# Shaping a minibinder against a bacterial nitroreductase

The target was a nitroreductase, or possibly one domain of it, from the Terrabacteria group.

Target sequence: MLYGAEHVKAYEDSDGETGYDWGDQGAKILILTTVGRKSGEQRKNPLIFREVEGGYAIVSSNGGAPSHPAWHHNLLADPNVKVQIKGDRFAARARVATAEERAKIWPQMVEVWPDYDTYTTRTDREIPIVILERA

The starting design was a helical minibinder of 77 residues.

Starting sequence: NELEKELDELYEEMDDQDELSEETLLKAYKLMKKLGVKDPETLLINYARMNKSVEEYKRVQALMKRIKEKYEEEKRQ

The predicted pose of the binder on its target:
């Protein structure tokens, strides 16, 4: 099992040969880079994604915690982010999916990571989907 | 909601700490309990696994028993 910082490093060093495939239900990982508005530091997160109309979808699940992950707040403050998928590194613009988009995309995310449905039982907040569009 | 905002801010602090202090972990635990989370330990351990080094994850995991004990002691007082 790869851990957060080690997952990012292994992924970056191998262009995803290590760390791209996740779990046993077909989940795939991208590396998201956001900038902490207060700290100014870049933060990297390995996130499950799916290609969707107009970009790449990720889920702000935070394991079902009642608050969004910090990277979600970072991309709301500055939606200009960086993405790596395997060897492809690109700038992207982040946006929160609309309610209609979320309804369509959520089942696609559960297909590769069924625990997303479990996470919704842990919190009253609606877990957002973020769409990353190539800049 | 004020408690959700407070937890959001705490997660931002946690992202910026390479080593999560016991004070920070207890504060997060308390906030999660106030928000109705049944098992804050699992969420905090998973946070460390997903966001920190393996060494920090193991340290957080080992600290959770003490964090839970401190929470229960403070509730009684």
């Amino acid at each position: 099992m790869l851990y957060g910082a080690e997952h990012v490093k292994a992924y970056e060093d191998s262009d995803g040969e290590t760390g791209y495939d996740w779990g046993d239900q077909g989940a795939k990982i991208l590396i998201l880079t956001t900038v902490g508005r207060k700290s100014g530091e870049q933060r990297k997160n390995p996130l499950i994604f799916r290609e969707v109309e107009g970009g790449y979808a990720i889920v702000s699940s935070n394991g079902g915690a009642p608050s969004h992950p910090a990277w979600h707040h970072n991309l709301l403050a500055d939606p200009n982010v960086k993405v790596q998928i395997k060897g492809d590194r690109f700038a992207a613009r982040a946006r929160v999916a609309t309610a209609e988009e979320r309804a369509k995309i959520w089942p696609q995310m559960v297909e590769v990571w069924p625990d997303y449905d479990t996470y919704t039982t842990r919190t009253d907040r609606e877990i957002p989907i973020v769409i990353l569009e190539r800049a | 909601n004020e408690l959700e905002k407070e937890l959001d801010e705490l997660y931002e602090e946690m992202d910026d700490q390479d080593e999560l202090s016991e004070e920070t972990l207890l504060k997060a635990y308390k906030l999660m309990k106030k928000l109705g989370v049944k098992d804050p330990e699992t969420l905090l351990i998973n946070y460390a696994r997903m966001n920190k080094s393996v060494e920090e994850y193991k340290r957080v995991q080992a600290l959770m028993k003490r964090i839970k004990e401190k929470y229960e002691e403070e509730k009684r007082q």

The site on the target included Tyr3 through Glu6, Trp22, a stretch from Gly36 to Arg43, and the loop and helix from Asn62 to Asn74. All structures and binding changes here were computed, not measured. Each step made substitutions in the reference, the best binder so far, and was compared with it.

## Contacts around the site

The first step combined Lys52Glu and Tyr57Glu. Lys52, in a binder loop, had made a backbone hydrogen bond with target Ala5, while Tyr57 in helix 4 lay against target Tyr3. The pair ranked far worse, and the binder could not be placed reliably. Added negative charge near target Glu6 or lost aromatic packing may have been responsible.

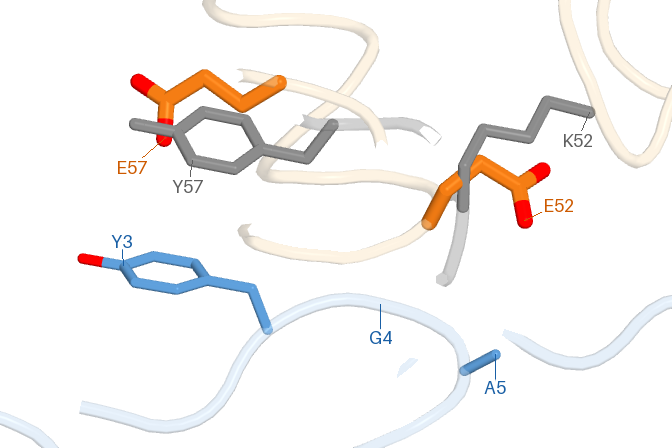
Lys52Glu and Tyr57Glu near target Tyr3, Gly4 and Ala5, with old side chains gray, new ones orange and target residues blue. Only one of the repeated predictions is pictured each time, with dashes for its possible hydrogen bonds; a bond that most other predictions lack is treated as absent in the text.

Next came Asp15His in helix 1 and Val54Leu. Asp15 had touched target Ala70, and Val54 had contacted target Tyr3 and Glu6. This was computed to be very unfavorable and left the binding mode uncertain. Both replacements were larger, so crowding was possible.

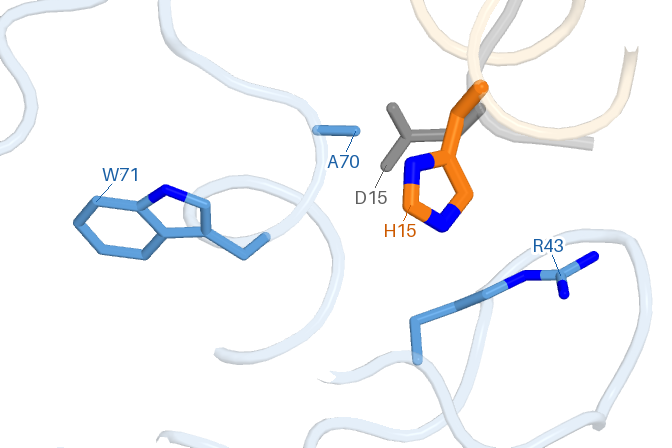
Asp15His beside target Arg43, Ala70 and Trp71.

Leu7Ile was then paired with Ser53Ile. Leu7 in helix 1 had rested on target Pro66 and Ser67, whereas loop residue Ser53 only grazed target Ala5 and Glu6. The design ranked worse, with no dependable placement. Isoleucine branches close to the backbone, which might have fitted poorly at either position.

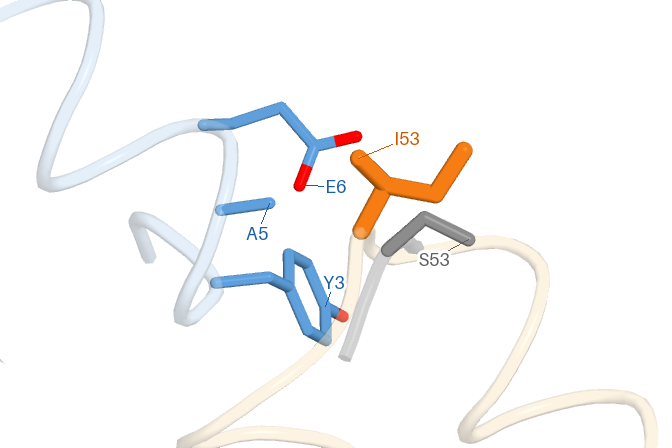
Ser53Ile overlaid on the reference pose, near target Tyr3, Ala5 and Glu6.

Another step joined Leu7Ile to Met50Leu, whose methionine in helix 3 had brushed target Gly4 and Pro46. The combination was predicted to be very harmful, and its orientation was unresolved. The two setbacks suggested that position 7 preferred leucine's shape, although neither isolated it.

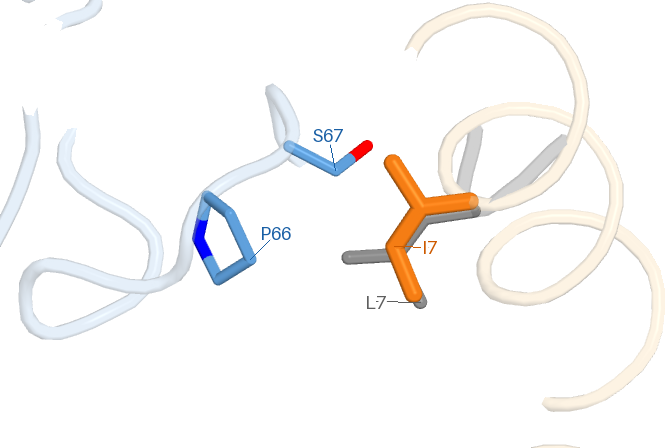
Leu7Ile beside target Pro66 and Ser67.

Leu43Ile and Lys52Glu altered a helix 3 residue lying against target Ala65 and the loop residue bonded to target Ala5. Together they ranked much worse. Without a trustworthy complex, the effects of altered branching and reversed charge could not be separated.

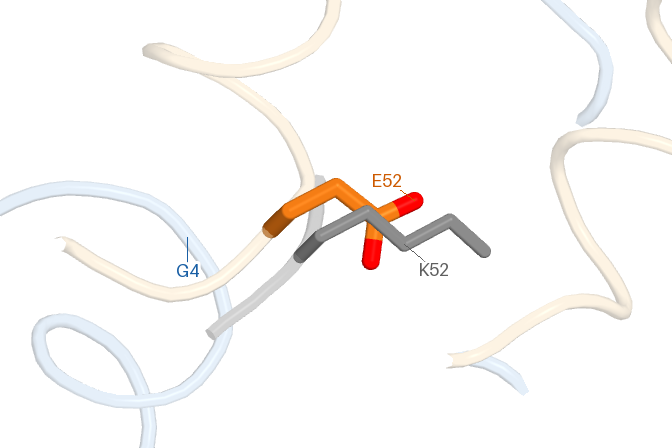
Lys52Glu near target Gly4.

## Helix 1 and the turn after helix 3

Asp8Glu and Asp15Glu lengthened two acids on helix 1. Asp8 had hydrogen-bonded to and packed against target His73, and Asp15 had touched target Ala70. The pair was computed to be favorable and became the reference. Glu8 kept its His73 contacts and added a salt bridge to target Arg37, while Glu15 packed against target Arg43 and Ala70 and hydrogen-bonded to Asn74. An extra methylene probably brought each carboxylate within reach of new partners.

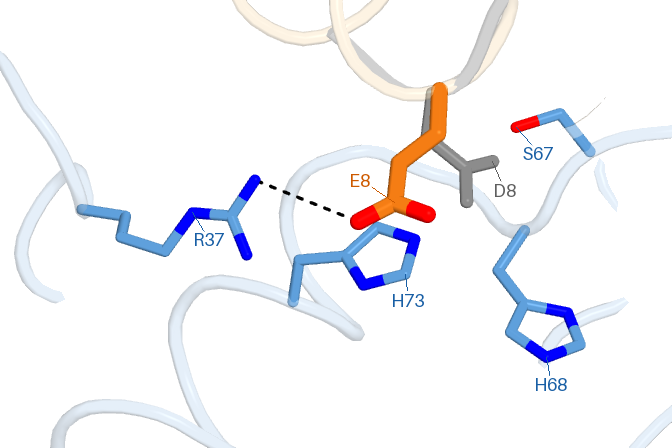
Asp8Glu among target Arg37, Ser67, His68 and His73.

The following step made Asp16Met and Val54Ile. Asp16 had formed a salt bridge with target Arg43, and Val54 had packed on target Glu6 and shared a backbone hydrogen bond with it. The result ranked worse. Met16 touched target Ser39 instead, Ile54 kept Glu6 and added target Tyr3, and binder Glu12 lost its packing on target Arg37. The missing salt bridge was a likely cost.

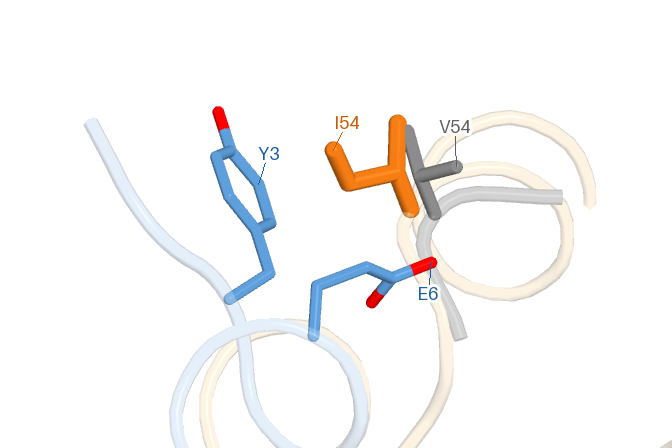
Val54Ile beside target Tyr3 and Glu6.

In helix 3, Arg49Leu changed a residue lying on target Tyr3, and Asn51Thr changed one hydrogen-bonded to target Asn45. These were predicted to be helpful, and both were carried forward. Leu49 stayed on Tyr3, Thr51 only skimmed target Gly4, Ala5 and Asn45, and binder Met50 gained packing against target Trp22. Better nonpolar contact with the aromatic rings may have outweighed the lost hydrogen bond.

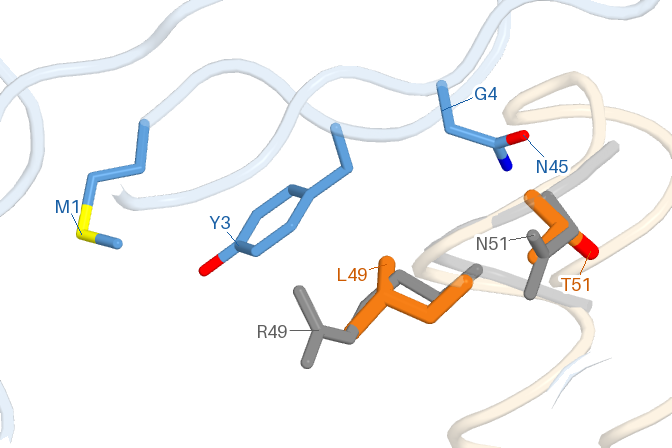
Arg49Leu and Asn51Thr near target Met1, Tyr3, Gly4 and Asn45.

## Packing and charge across the interface

Met50Phe and Lys52His followed. Met50 now lay against target Tyr3 and Trp22, and Lys52 still held its backbone bond to target Ala5. The variant ranked worse. Both new residues kept those contacts, which therefore did not explain the decline.

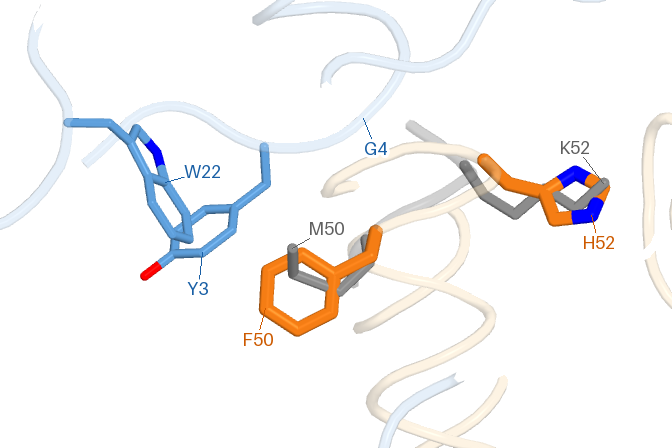
Met50Phe and Lys52His near target Tyr3, Gly4 and Trp22.

Leu43Ala and Tyr47Leu shrank two helix 3 side chains, the first resting on target Ala65 and the second just reaching target Asn62. The change was computed to be strongly unfavorable, and no clear binding arrangement emerged. Removing bulk may have left a gap against the target loop or loosened the binder's own fold.

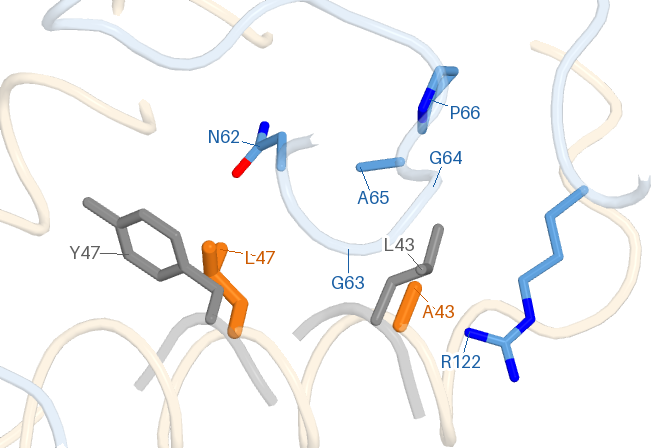
Leu43Ala and Tyr47Leu beside the target loop from Asn62 to Pro66, with Arg122.

Glu12Lys and Lys52Glu reversed two charges. Glu12 in helix 1 had formed salt bridges with target Arg37 and Lys38, and Lys52 had bonded to the target's Ala5 backbone. This design ranked far worse and could not be positioned with confidence. Lysine facing basic residues would be expected to repel them, though Glu52 could also have contributed.

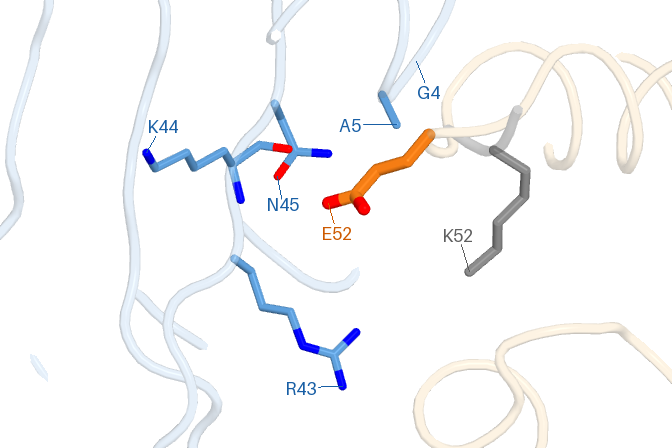
Lys52Glu near target Gly4, Ala5, Arg43, Lys44 and Asn45.

Glu9Asp shortened a helix 1 residue that skimmed target Lys38, while Thr51Asn restored the original residue where threonine had lightly touched target Gly4, Ala5 and Asn45. The prediction was that this was harmful. Asp9 gained a salt bridge to target Arg37, but Asn51 did not recover its hydrogen bond, and binder Val54 lost its packing on target Glu6. That loss may have outweighed the new bridge.

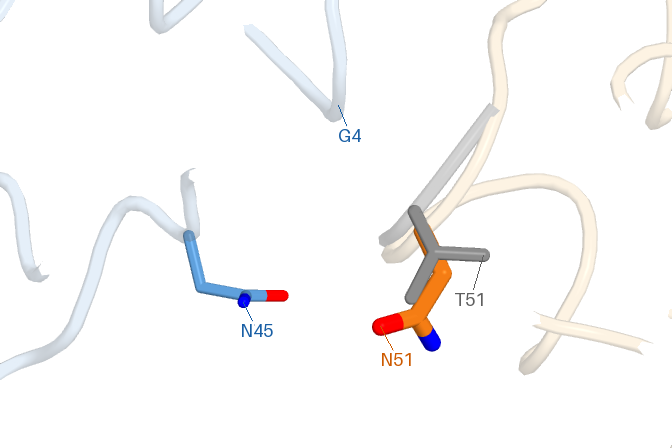
Thr51Asn beside target Gly4 and Asn45.

Glu8Lys and Leu35Lys came next. Glu8 had engaged target Arg37 and His73, and Leu35 in helix 2 had covered target Pro66. The pair was computed to be highly unfavorable, with the complex left ill-defined. Repulsion from Arg37 and a charge placed against nonpolar proline were both plausible causes.

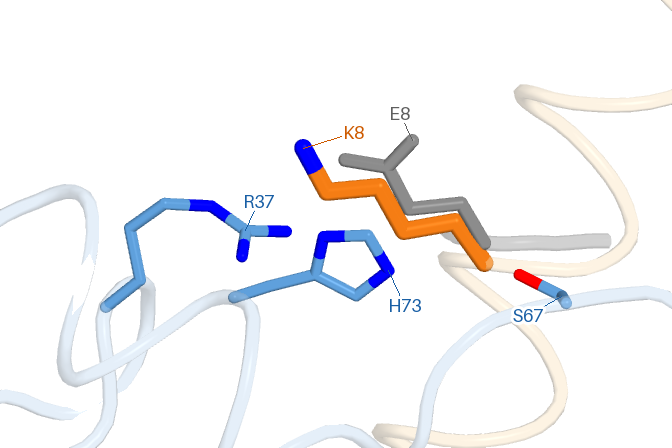
Glu8Lys near target Arg37, Ser67 and His73.

Glu15Asp, shortening the residue that reached target Arg43, Ala70 and Asn74, was combined with Lys52Glu at the backbone contact with target Ala5. Their ranking was much worse, and no credible placement was found. Shorter reach may have mattered, but every design containing Glu52 had fared very poorly, making it a suspect too.

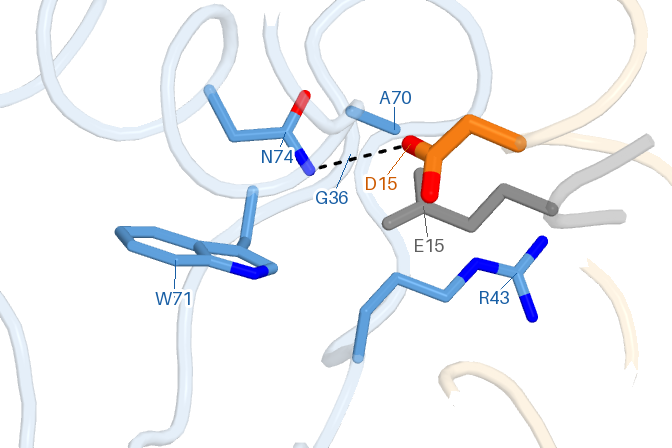
Glu15Asp among target Gly36, Arg43, Ala70, Trp71 and Asn74.

## The middle of helix 1 and the start of helix 4

Glu12Met replaced the acid paired with target Arg37 and Lys38, and Val54Ile enlarged the residue against target Glu6. This ranked better and became the reference. Met12 packed on target Arg37, Ala70 and His73, while Ile54 preserved the Glu6 contacts. Binder Glu9 gained a salt bridge to Arg37, and Tyr11 and Asp16 gained hydrogen bonds to target Asn62 and Ser39, respectively, although Glu8 lost its hydrogen bond to His73. Methionine probably supplied packing while a neighboring acid took over the charge pairing. Ile54 had also appeared in a worse design, so its own contribution remained unclear.

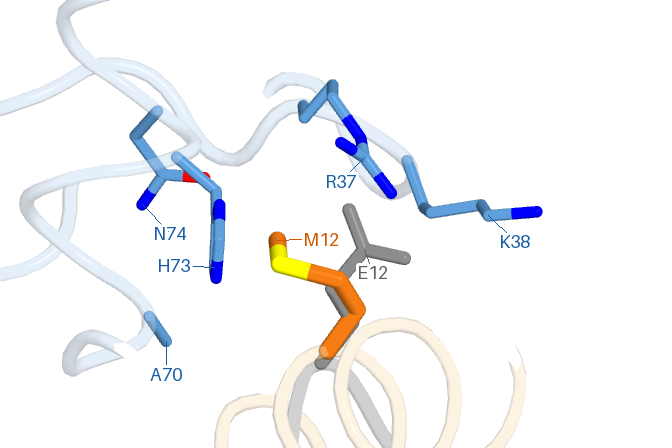
Glu12Met among target Arg37, Lys38, Ala70, His73 and Asn74.

Tyr11Lys was tried with Ile54Met. Tyr11 had hydrogen-bonded to target Asn62 and lain against Asn62 and Ser67, and Ile54 had contacted target Glu6. The substitutions were predicted to be severely harmful, leaving the binder's position in doubt. Flexible chains may have been poor replacements for a flat ring and a compact branched residue.

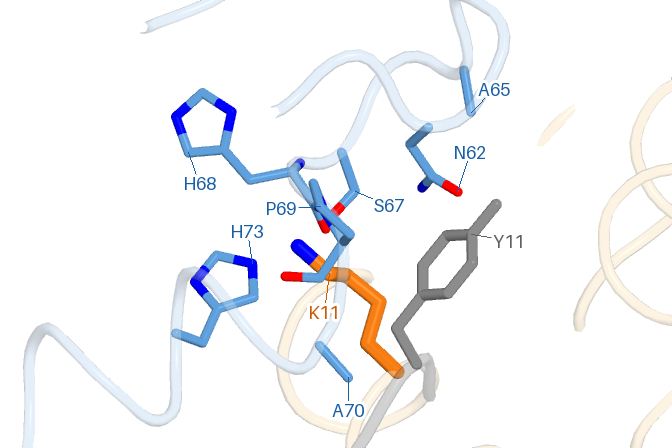
Tyr11Lys overlaid on the reference pose, near target Asn62, Ala65, Ser67 and His73.

## What the target wants

The best design carried Asp8Glu, Glu12Met, Asp15Glu, Arg49Leu, Asn51Thr and Val54Ile. It ranked far better than the start, and its interface was predicted with confidence.

Final sequence: NELEKELEELYMEMEDQDELSEETLLKAYKLMKKLGVKDPETLLINYALMTKSIEEYKRVQALMKRIKEKYEEEKRQ

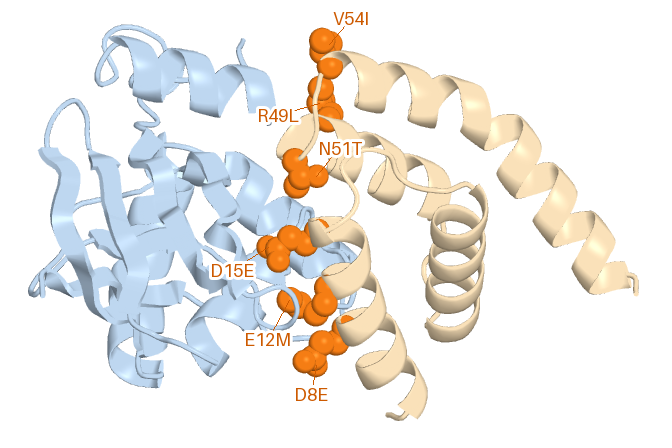
The final complex, with the target pale blue, the binder pale orange and side chains differing from the start as orange spheres.

The predictions favored an acidic face on binder helix 1: Glu8 and Glu9 toward the target's Arg37 and Lys38 patch, Glu15 reaching target Asn74, and Asp16 paired with target Arg43. Among these acids, they favored a nonpolar Met12 against target Ala70 and His73, and an aromatic Tyr11 at target Asn62.

Elsewhere, the preferred design relied on hydrophobic packing. Binder Leu7, Leu35 and Val37 covered target Pro66, Leu43 met target Ala65, and Leu49 and Met50 lay on the aromatic patch of target Tyr3 and Trp22. Binder Lys52 and Ile54 held target Ala5 and Glu6 through backbone hydrogen bonds, with valine also workable at 54.

Because substitutions came in pairs, the cautions apply to individual positions only tentatively. The predictions argued against lysine at binder positions 8, 11, 12 or 35, glutamate at 52, loss of the acid at 16, and reshaping or shrinking the leucines at 7 and 43.